Substitutions in a nanobody against bacterial glutaredoxin

The target was a bacterial glutaredoxin, with the sequence: MDPTLKAQFDETVKSHPIVLFMKGNALFPQCGFSARALQLLQPLGPVHTVDVLADPNVRQGIKDYSNWPTIPQVYIHGKFVGGSDILMELAERGELQDLVAAGGK

The starting nanobody, numbered sequentially along its chain, was: QLQLQESGPGLVKPSETLSLTCTVSGGPIDNGVILWGWIRQPPGKGLEWIGHIHIVGITKYNPSLENRVTISVDTSKNQFSLKLSSVTAADTAVYYCARYRRLPGGGSLLDYRGQGTLVTVSS

Here is the predicted structure of the unmutated complex.
């Protein structure tokens, strides 16, 4: 993986409590999975979004960075937690808020 | 160089709780792509999947054991654990900790397994 791109991803995921790599942006999500992930995250706090459609190097780079082949990708307190499926399961279990609260420190 | 090492008592009395720890070295445990789990092999029988846990705390257990099993993760120690309550002689087995890689469409693939530790349930 390109070291410069890795350093950019490291900075991004460590600089914000909640980071969502998504298709589209917060105003105009371009994929149902990205829109759903954003919906689940927004009540938890500020969500920093990165539109992977804006740059193919970012789209492929974040898949290499996480070793996960699909978008969206969710990072909480610098840790990759998964995609929309993990968020939906946490929400069904009533545990989504706990993840953000517990990982902050 | 990833290594999984089981630890815990080799002898447990009936009705007590079997407790094992897996120490992970050569890589971090806090990875959303990975599931951490336990498998056992009773004497003369095949391997039996016990369950696994995702770093966010989501667990899945073998339905035949789910009422007695708890798997947990401790990221600060790079460890995960198994507790199996109310054991009987039928729970005597070699216990292995295991790492699975998640598949995007569901399911998982075993990619690492520990050397195993025998746990005997006997009075």
């Amino acid at each position: 993986m390109d070291p410069t791109l890795k350093a950019q991803f490291d900075e991004t995921v460590k600089s914000h409590p909640i980071v969502l790599f998504m298709k589209g942006n917060a105003l105009f999500p371009q994929c149902g999975f990205s829109a759903r992930a954003l919906q689940l995250l927004q009540p938890l706090g500020p969500v920093h979004t990165v539109d992977v459609l804006a740059d193919p190097n970012v789209r492929q780079g974040i898949k290499d960075y996480s070793n996960w082949p699909t978008i969206p990708q969710v990072y909480i307190h610098g840790k990759f937690v998964g995609g929309s499926d993990i968020l939906m399961e946490l929400a069904e279990r009533g545990e989504l808020q706990d993840l953000v609260a517990a990982g902050g420190k | 160089q990833l290594q999984l090492q089981e630890s815990g008592p080799g002898l447990v009395k009936p009705s007590e709780t079997l407790s094992l720890t897996c120490t992970v070295s050569g890589g971090p445990i806090d990875n959303g792509v990975i599931l951490w789990g336990w498998i056992r092999q009773p004497p003369g029988k095949g391997l039996e999947w016990i369950g696994h846990i995702h770093i966010v705390g989501i667990t899945k257990y073998n339905p035949s054991l789910e009422n007695r099993v708890t798997i947990s993760v401790d990221t600060s120690k790079n460890q995960f654990s198994l507790k199996l309550s109310s054991v009987t002689a039928a729970d005597t087995a070699v216990y292995y900790c295991a790492r699975y890689r998640r598949l995007p469409g569901g399911g998982s693939l075993l990619d690492y397994r520990g050397q195993g530790t025998l746990v005997t349930v006997s009075s």

All structures and binding outcomes reported here were predicted by a model, and none was measured in an assay.

The first design carried P104N in the binder's CDR3, where Pro104 rested against Trp68 and Pro69 in a target loop. In this variant, the predicted interaction with the target was greatly weakened. No reliable binding pose emerged, possibly because polar asparagine supplied neither the nonpolar ring nor the backbone restraint of proline.

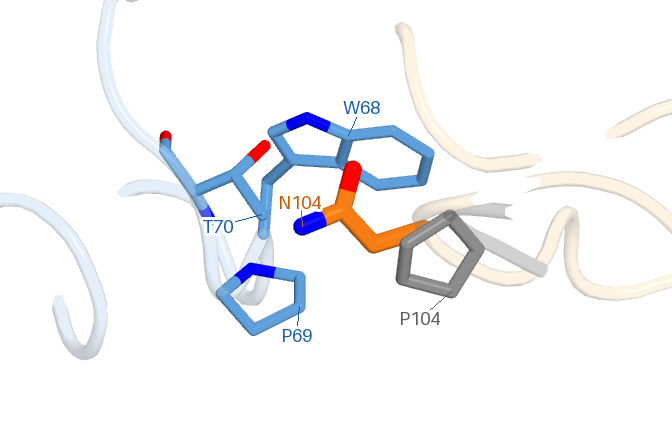
P104N laid onto the earlier design's pose, with the old side chain in gray, the new one in orange and target Trp68, Pro69 and Thr70 in blue. These views use one predicted model apiece and draw its polar contacts as dashes; only those that persist from model to model count as bonds in the text.

V56I enlarged a CDR2 valine that sat among target Val81, Ile86, Leu90 and Leu99. The variant's computed binding was far weaker than that of the starting design. The model could not place the nanobody with confidence, suggesting that this hydrophobic pocket had little room for an extra carbon.

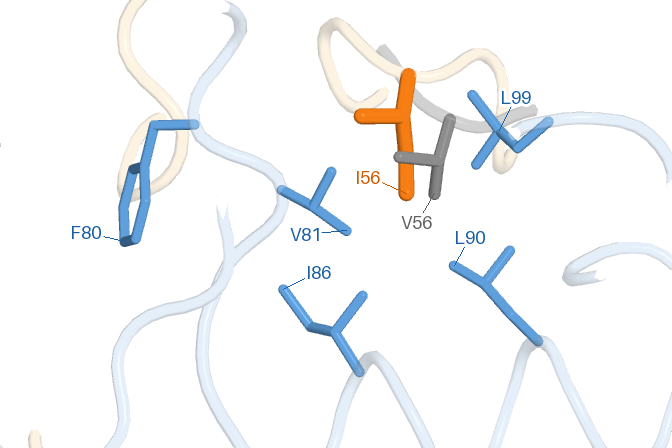
V56I with target Phe80, Val81, Ile86, Leu90 and Leu99.

L103P replaced a CDR3 leucine that only grazed target Trp68. The prediction was that, if tested, it would come out far behind the starting design. Its pose was uncertain. Because leucine made so little contact, the likelier cause was proline's constraint on the shape of the loop.

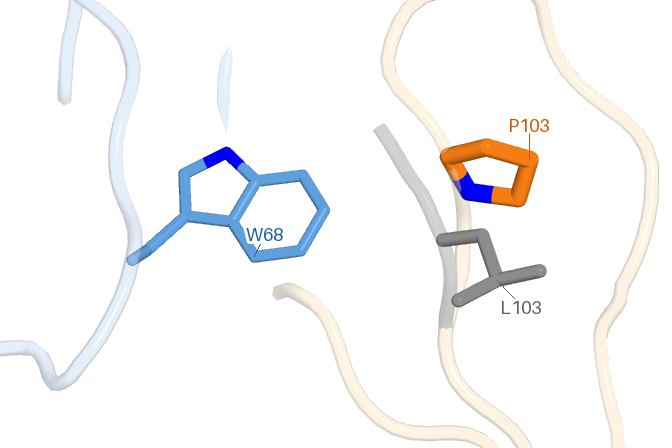
L103P with target Trp68.

R102L exchanged a CDR3 arginine that lay against target Trp68 and Ile86 and formed a salt bridge with Asp85. When it was introduced, predicted binding declined sharply, and the starting design remained the best so far. No dependable complex was obtained. Leucine has neither the charge nor the reach of arginine and presumably left Asp85 without a partner.

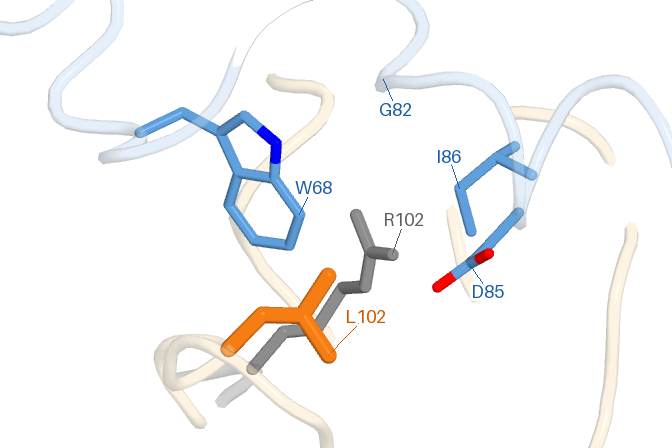
R102L with target Trp68, Gly82, Asp85 and Ile86.

I58L altered a CDR2 isoleucine that contacted Ile86, Glu89, Leu90 and Arg93 on a helical face of the target. Carrying I58L, the modelled complex appeared more stable than the starting one, and the substitution was kept. Leu58 met the same residues, while the backbone of neighboring binder Thr59 gained a hydrogen bond to target Arg93. Moving the side-chain branch outward may have let CDR2 settle more closely against the helix.

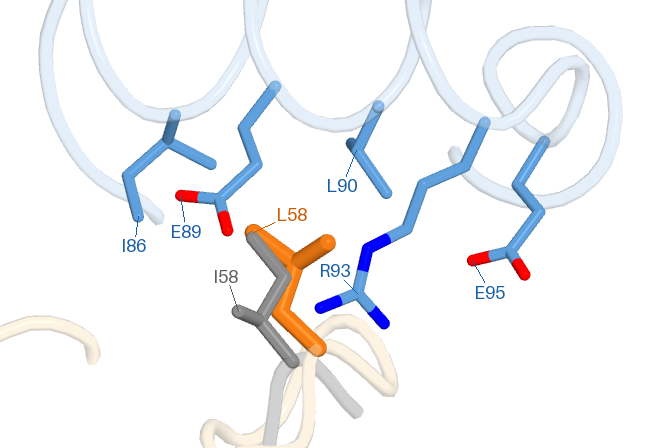
I58L with target Ile86, Glu89, Leu90, Arg93 and Glu95.

L103I, made in the I58L design, returned to the CDR3 leucine at the edge of target Trp68. In this variant, the predicted interaction was preserved, and the substitution was not carried forward. Isoleucine touched Trp68 just as lightly, consistent with a position where backbone geometry mattered more than side-chain shape.

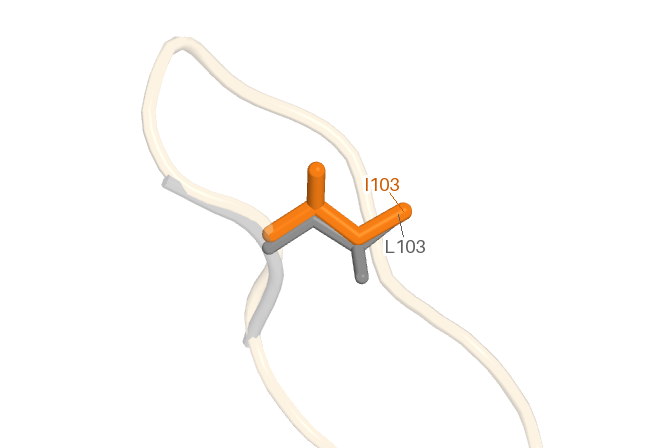
L103I, with no target residue near enough to be drawn.

V33I lengthened a CDR1 valine that, in the I58L design, leaned on target Phe80. Its computed binding was on par with that of the best design so far, and valine was retained. Ile33 reached target Asn67 and Trp68 as well as Phe80, but the wider contact brought no evident benefit.

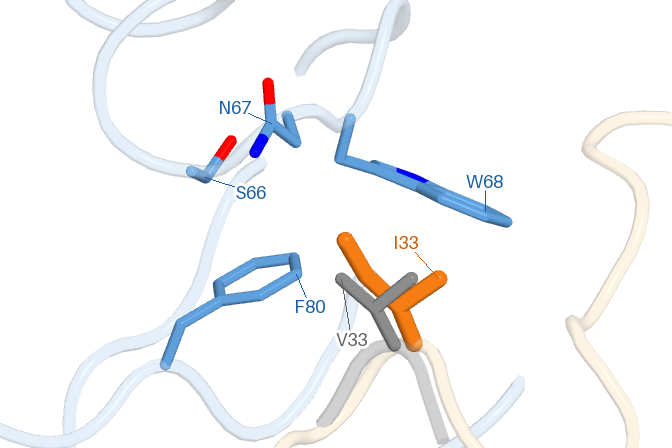
V33I with target Ser66, Asn67, Trp68 and Phe80.

R102K put another positive residue in place of the CDR3 arginine that paired with target Asp85 and touched Trp68 and Ile86. This design was predicted to finish far behind the best so far. It gave no trustworthy pose. Taken with R102L, this suggested that charge alone was insufficient and that the site favored arginine's flat guanidinium group, which can both pack and donate several hydrogen bonds.

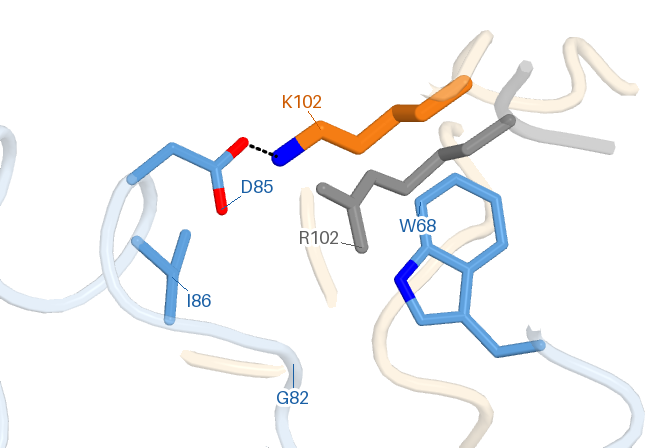
R102K with target Trp68, Gly82, Asp85 and Ile86.

L58M placed an unbranched side chain where binder Leu58 met target Ile86, Glu89, Leu90 and Arg93. When it was introduced into the best design so far, modelled binding fell steeply. The complex could not be reliably positioned. Methionine is also hydrophobic, so its greater length and flexibility were the more probable liabilities.

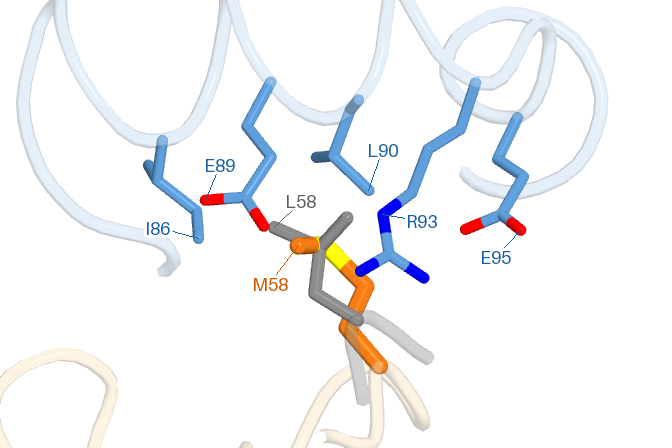
L58M with target Ile86, Glu89, Leu90, Arg93 and Glu95.

I34Y changed a CDR1 isoleucine that had no consistent contact with the target. With this substitution, the predicted complex appeared more stable than the best design so far, and I34Y was carried forward alongside I58L. Tyr34 only brushed target Asn67, so the contacts did not explain the gain. An effect on the conformation of the binder's own loops was one possibility.

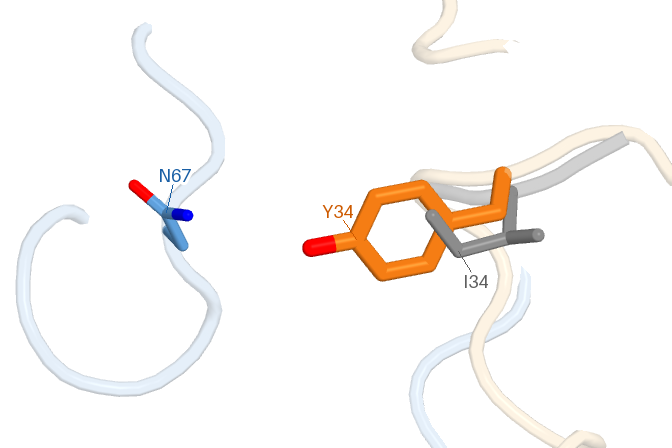
I34Y with target Asn67.

P104W put a large aromatic residue in place of the CDR3 proline that lay on target Trp68 and Pro69. In this variant, the computed interaction was weakened, and proline was kept. Trp104 still contacted Trp68 but met Thr70 instead of Pro69. Together with P104N, this suggested that a nonpolar ring could maintain some packing, while compact, rigid proline suited the target loop better than either replacement.

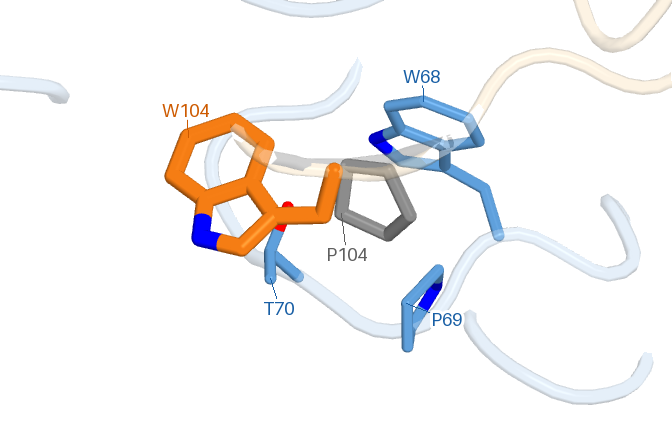
P104W with target Trp68, Pro69 and Thr70.

L58D introduced a negative charge at the CDR2 leucine facing target Ile86, Glu89, Leu90 and Arg93. In a test, it would be expected to trail the best design so far by a wide margin. The model settled on no clear binding arrangement. Although Arg93 offered a possible partner, aspartate probably sacrificed hydrophobic packing and may have been repelled by Glu89.

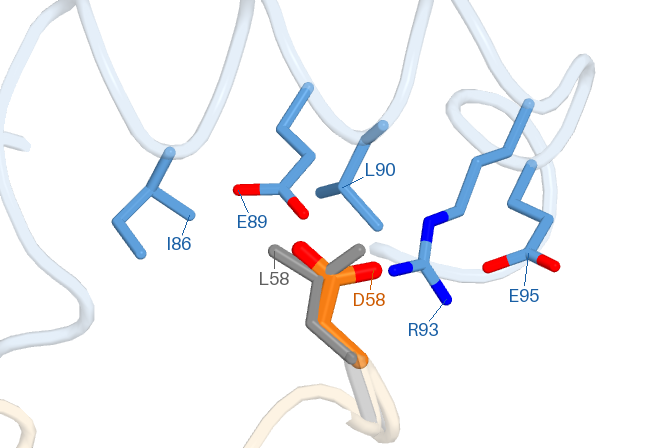
L58D laid onto the earlier design's pose, with target Ile86, Glu89, Leu90, Arg93 and Glu95.

T59S removed a methyl group from the CDR2 threonine whose backbone formed a hydrogen bond with target Arg93. The variant's predicted binding was comparable to that of the best design so far, and threonine stayed. Ser59 kept only a glancing contact with Arg93. The hydrogen bond therefore seemed dispensable here, which cast doubt on it as the sole reason for the I58L gain.

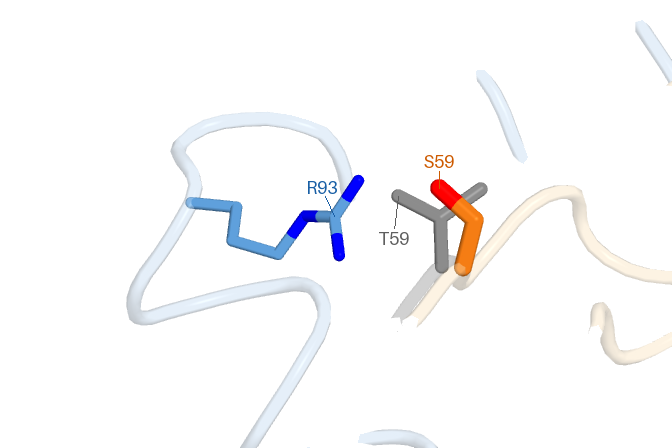
T59S with target Arg93.

I55F placed an aromatic ring at a CDR2 position where isoleucine made no lasting contact with the target. This design was predicted to come out ahead of the best so far and took its place. Phe55 lay along target strand residues Lys79, Phe80 and Val81. Elsewhere, binder Val33 regained contact with target Trp68, and binder Val56 lost contact with target Ile86. The ring likely helped by covering strand surface that isoleucine had not reached.

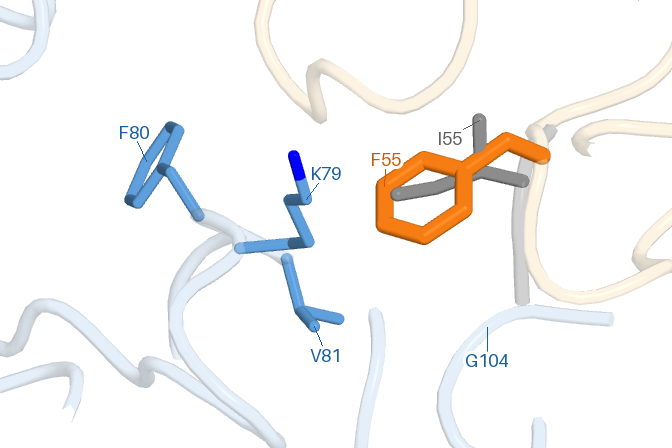
I55F with target Lys79, Phe80, Val81 and Gly104.

T59Q gave a longer polar side chain to the CDR2 residue whose backbone bonded to target Arg93. When it was added to the best design so far, predicted binding held steady, and it was not adopted. Gln59 kept the backbone hydrogen bond and added one from its side chain to Arg93, while binder Val33 lost its packing against target Trp68. The changes may have offset each other, or the new bond may have been worth little in competition with water.

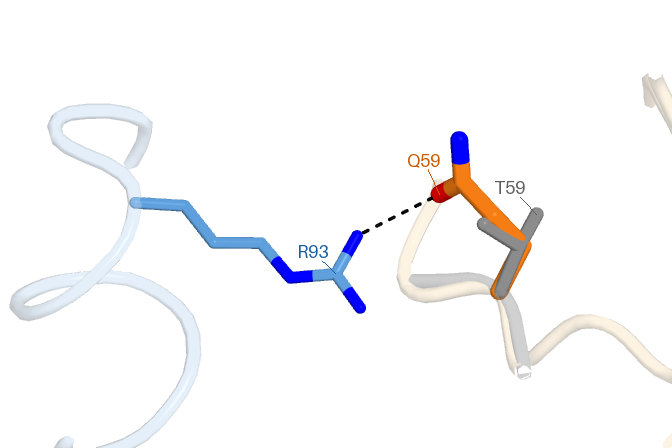
T59Q with target Arg93.

L58S put a small polar residue in place of the CDR2 leucine that covered target Ile86, Glu89, Leu90 and Arg93. Carrying L58S, the modelled complex appeared less stable than the best design so far, and leucine was retained. Ser58 made only faint contact with Leu90. Binder Val33 also lost its packing with target Trp68, as did binder Arg102 with target Ile86, suggesting that leucine helped seat the other loops as well.

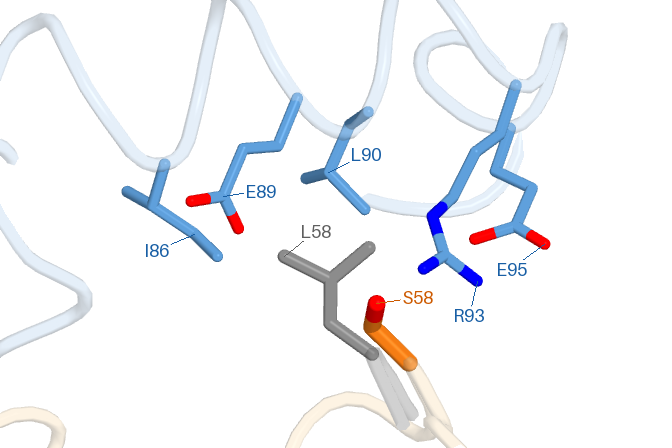
L58S with target Ile86, Glu89, Leu90, Arg93 and Glu95.

The best design overall combined I34Y, I55F and I58L, and had the sequence: QLQLQESGPGLVKPSETLSLTCTVSGGPIDNGVYLWGWIRQPPGKGLEWIGHIHFVGLTKYNPSLENRVTISVDTSKNQFSLKLSSVTAADTAVYYCARYRRLPGGGSLLDYRGQGTLVTVSS

It was predicted to bind far better than the starting design, and its interface was modelled with confidence. In CDR1, Asp30 formed a salt bridge with target Lys79, Gly32 made a backbone-to-backbone hydrogen bond with target Phe80, and Val33 contacted target Trp68 and Phe80. In CDR2, His54 lay against target Val81 and Ile86 and formed a hydrogen bond with the Val81 backbone, while Val56 contacted target Val81 and Leu99. Binder Phe55, Leu58, Thr59, Arg102 and Pro104 kept the contacts described above.

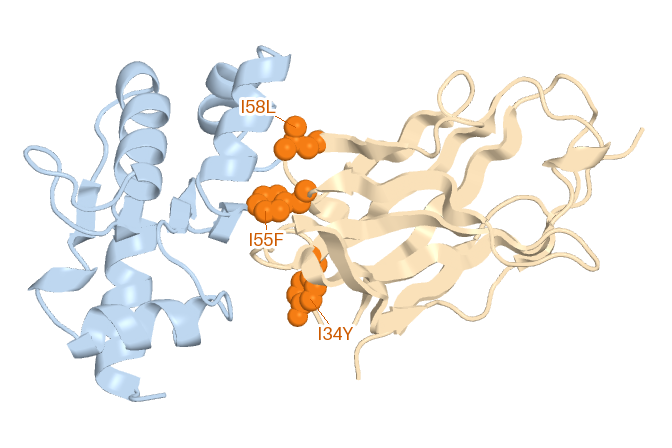
The whole final complex, with the target in pale blue, the binder in pale orange and the side chains that differ from the start as orange spheres.

Overall, the predictions favored a binder that fitted closely against the target's strand, helical face and Trp68 loop together. In CDR2, this meant an aromatic Phe55 along the strand, a small Val56 in the hydrophobic pocket and a branched, nonpolar Leu58 against the helix. In CDR3, it meant Arg102 to pair with target Asp85 and Pro104 to rest on target Trp68 and Pro69. Tyr34 was favored in CDR1 for reasons the contacts left unclear. Binder Asp30, Gly32 and His54 made polar contacts with the strand but were never varied.

Binder positions 33 and 103 accepted isoleucine, and position 59 accepted serine or glutamine, without a predicted gain even where contacts were added. The predictions disfavored isoleucine at 56, a flexible, acidic or small polar residue at 58, leucine or lysine at 102, proline at 103, and asparagine or tryptophan at 104. At positions 56, 58 and 102, even a conservative substitution could cause a large predicted loss, so side-chain shape appeared to matter as well as chemical class.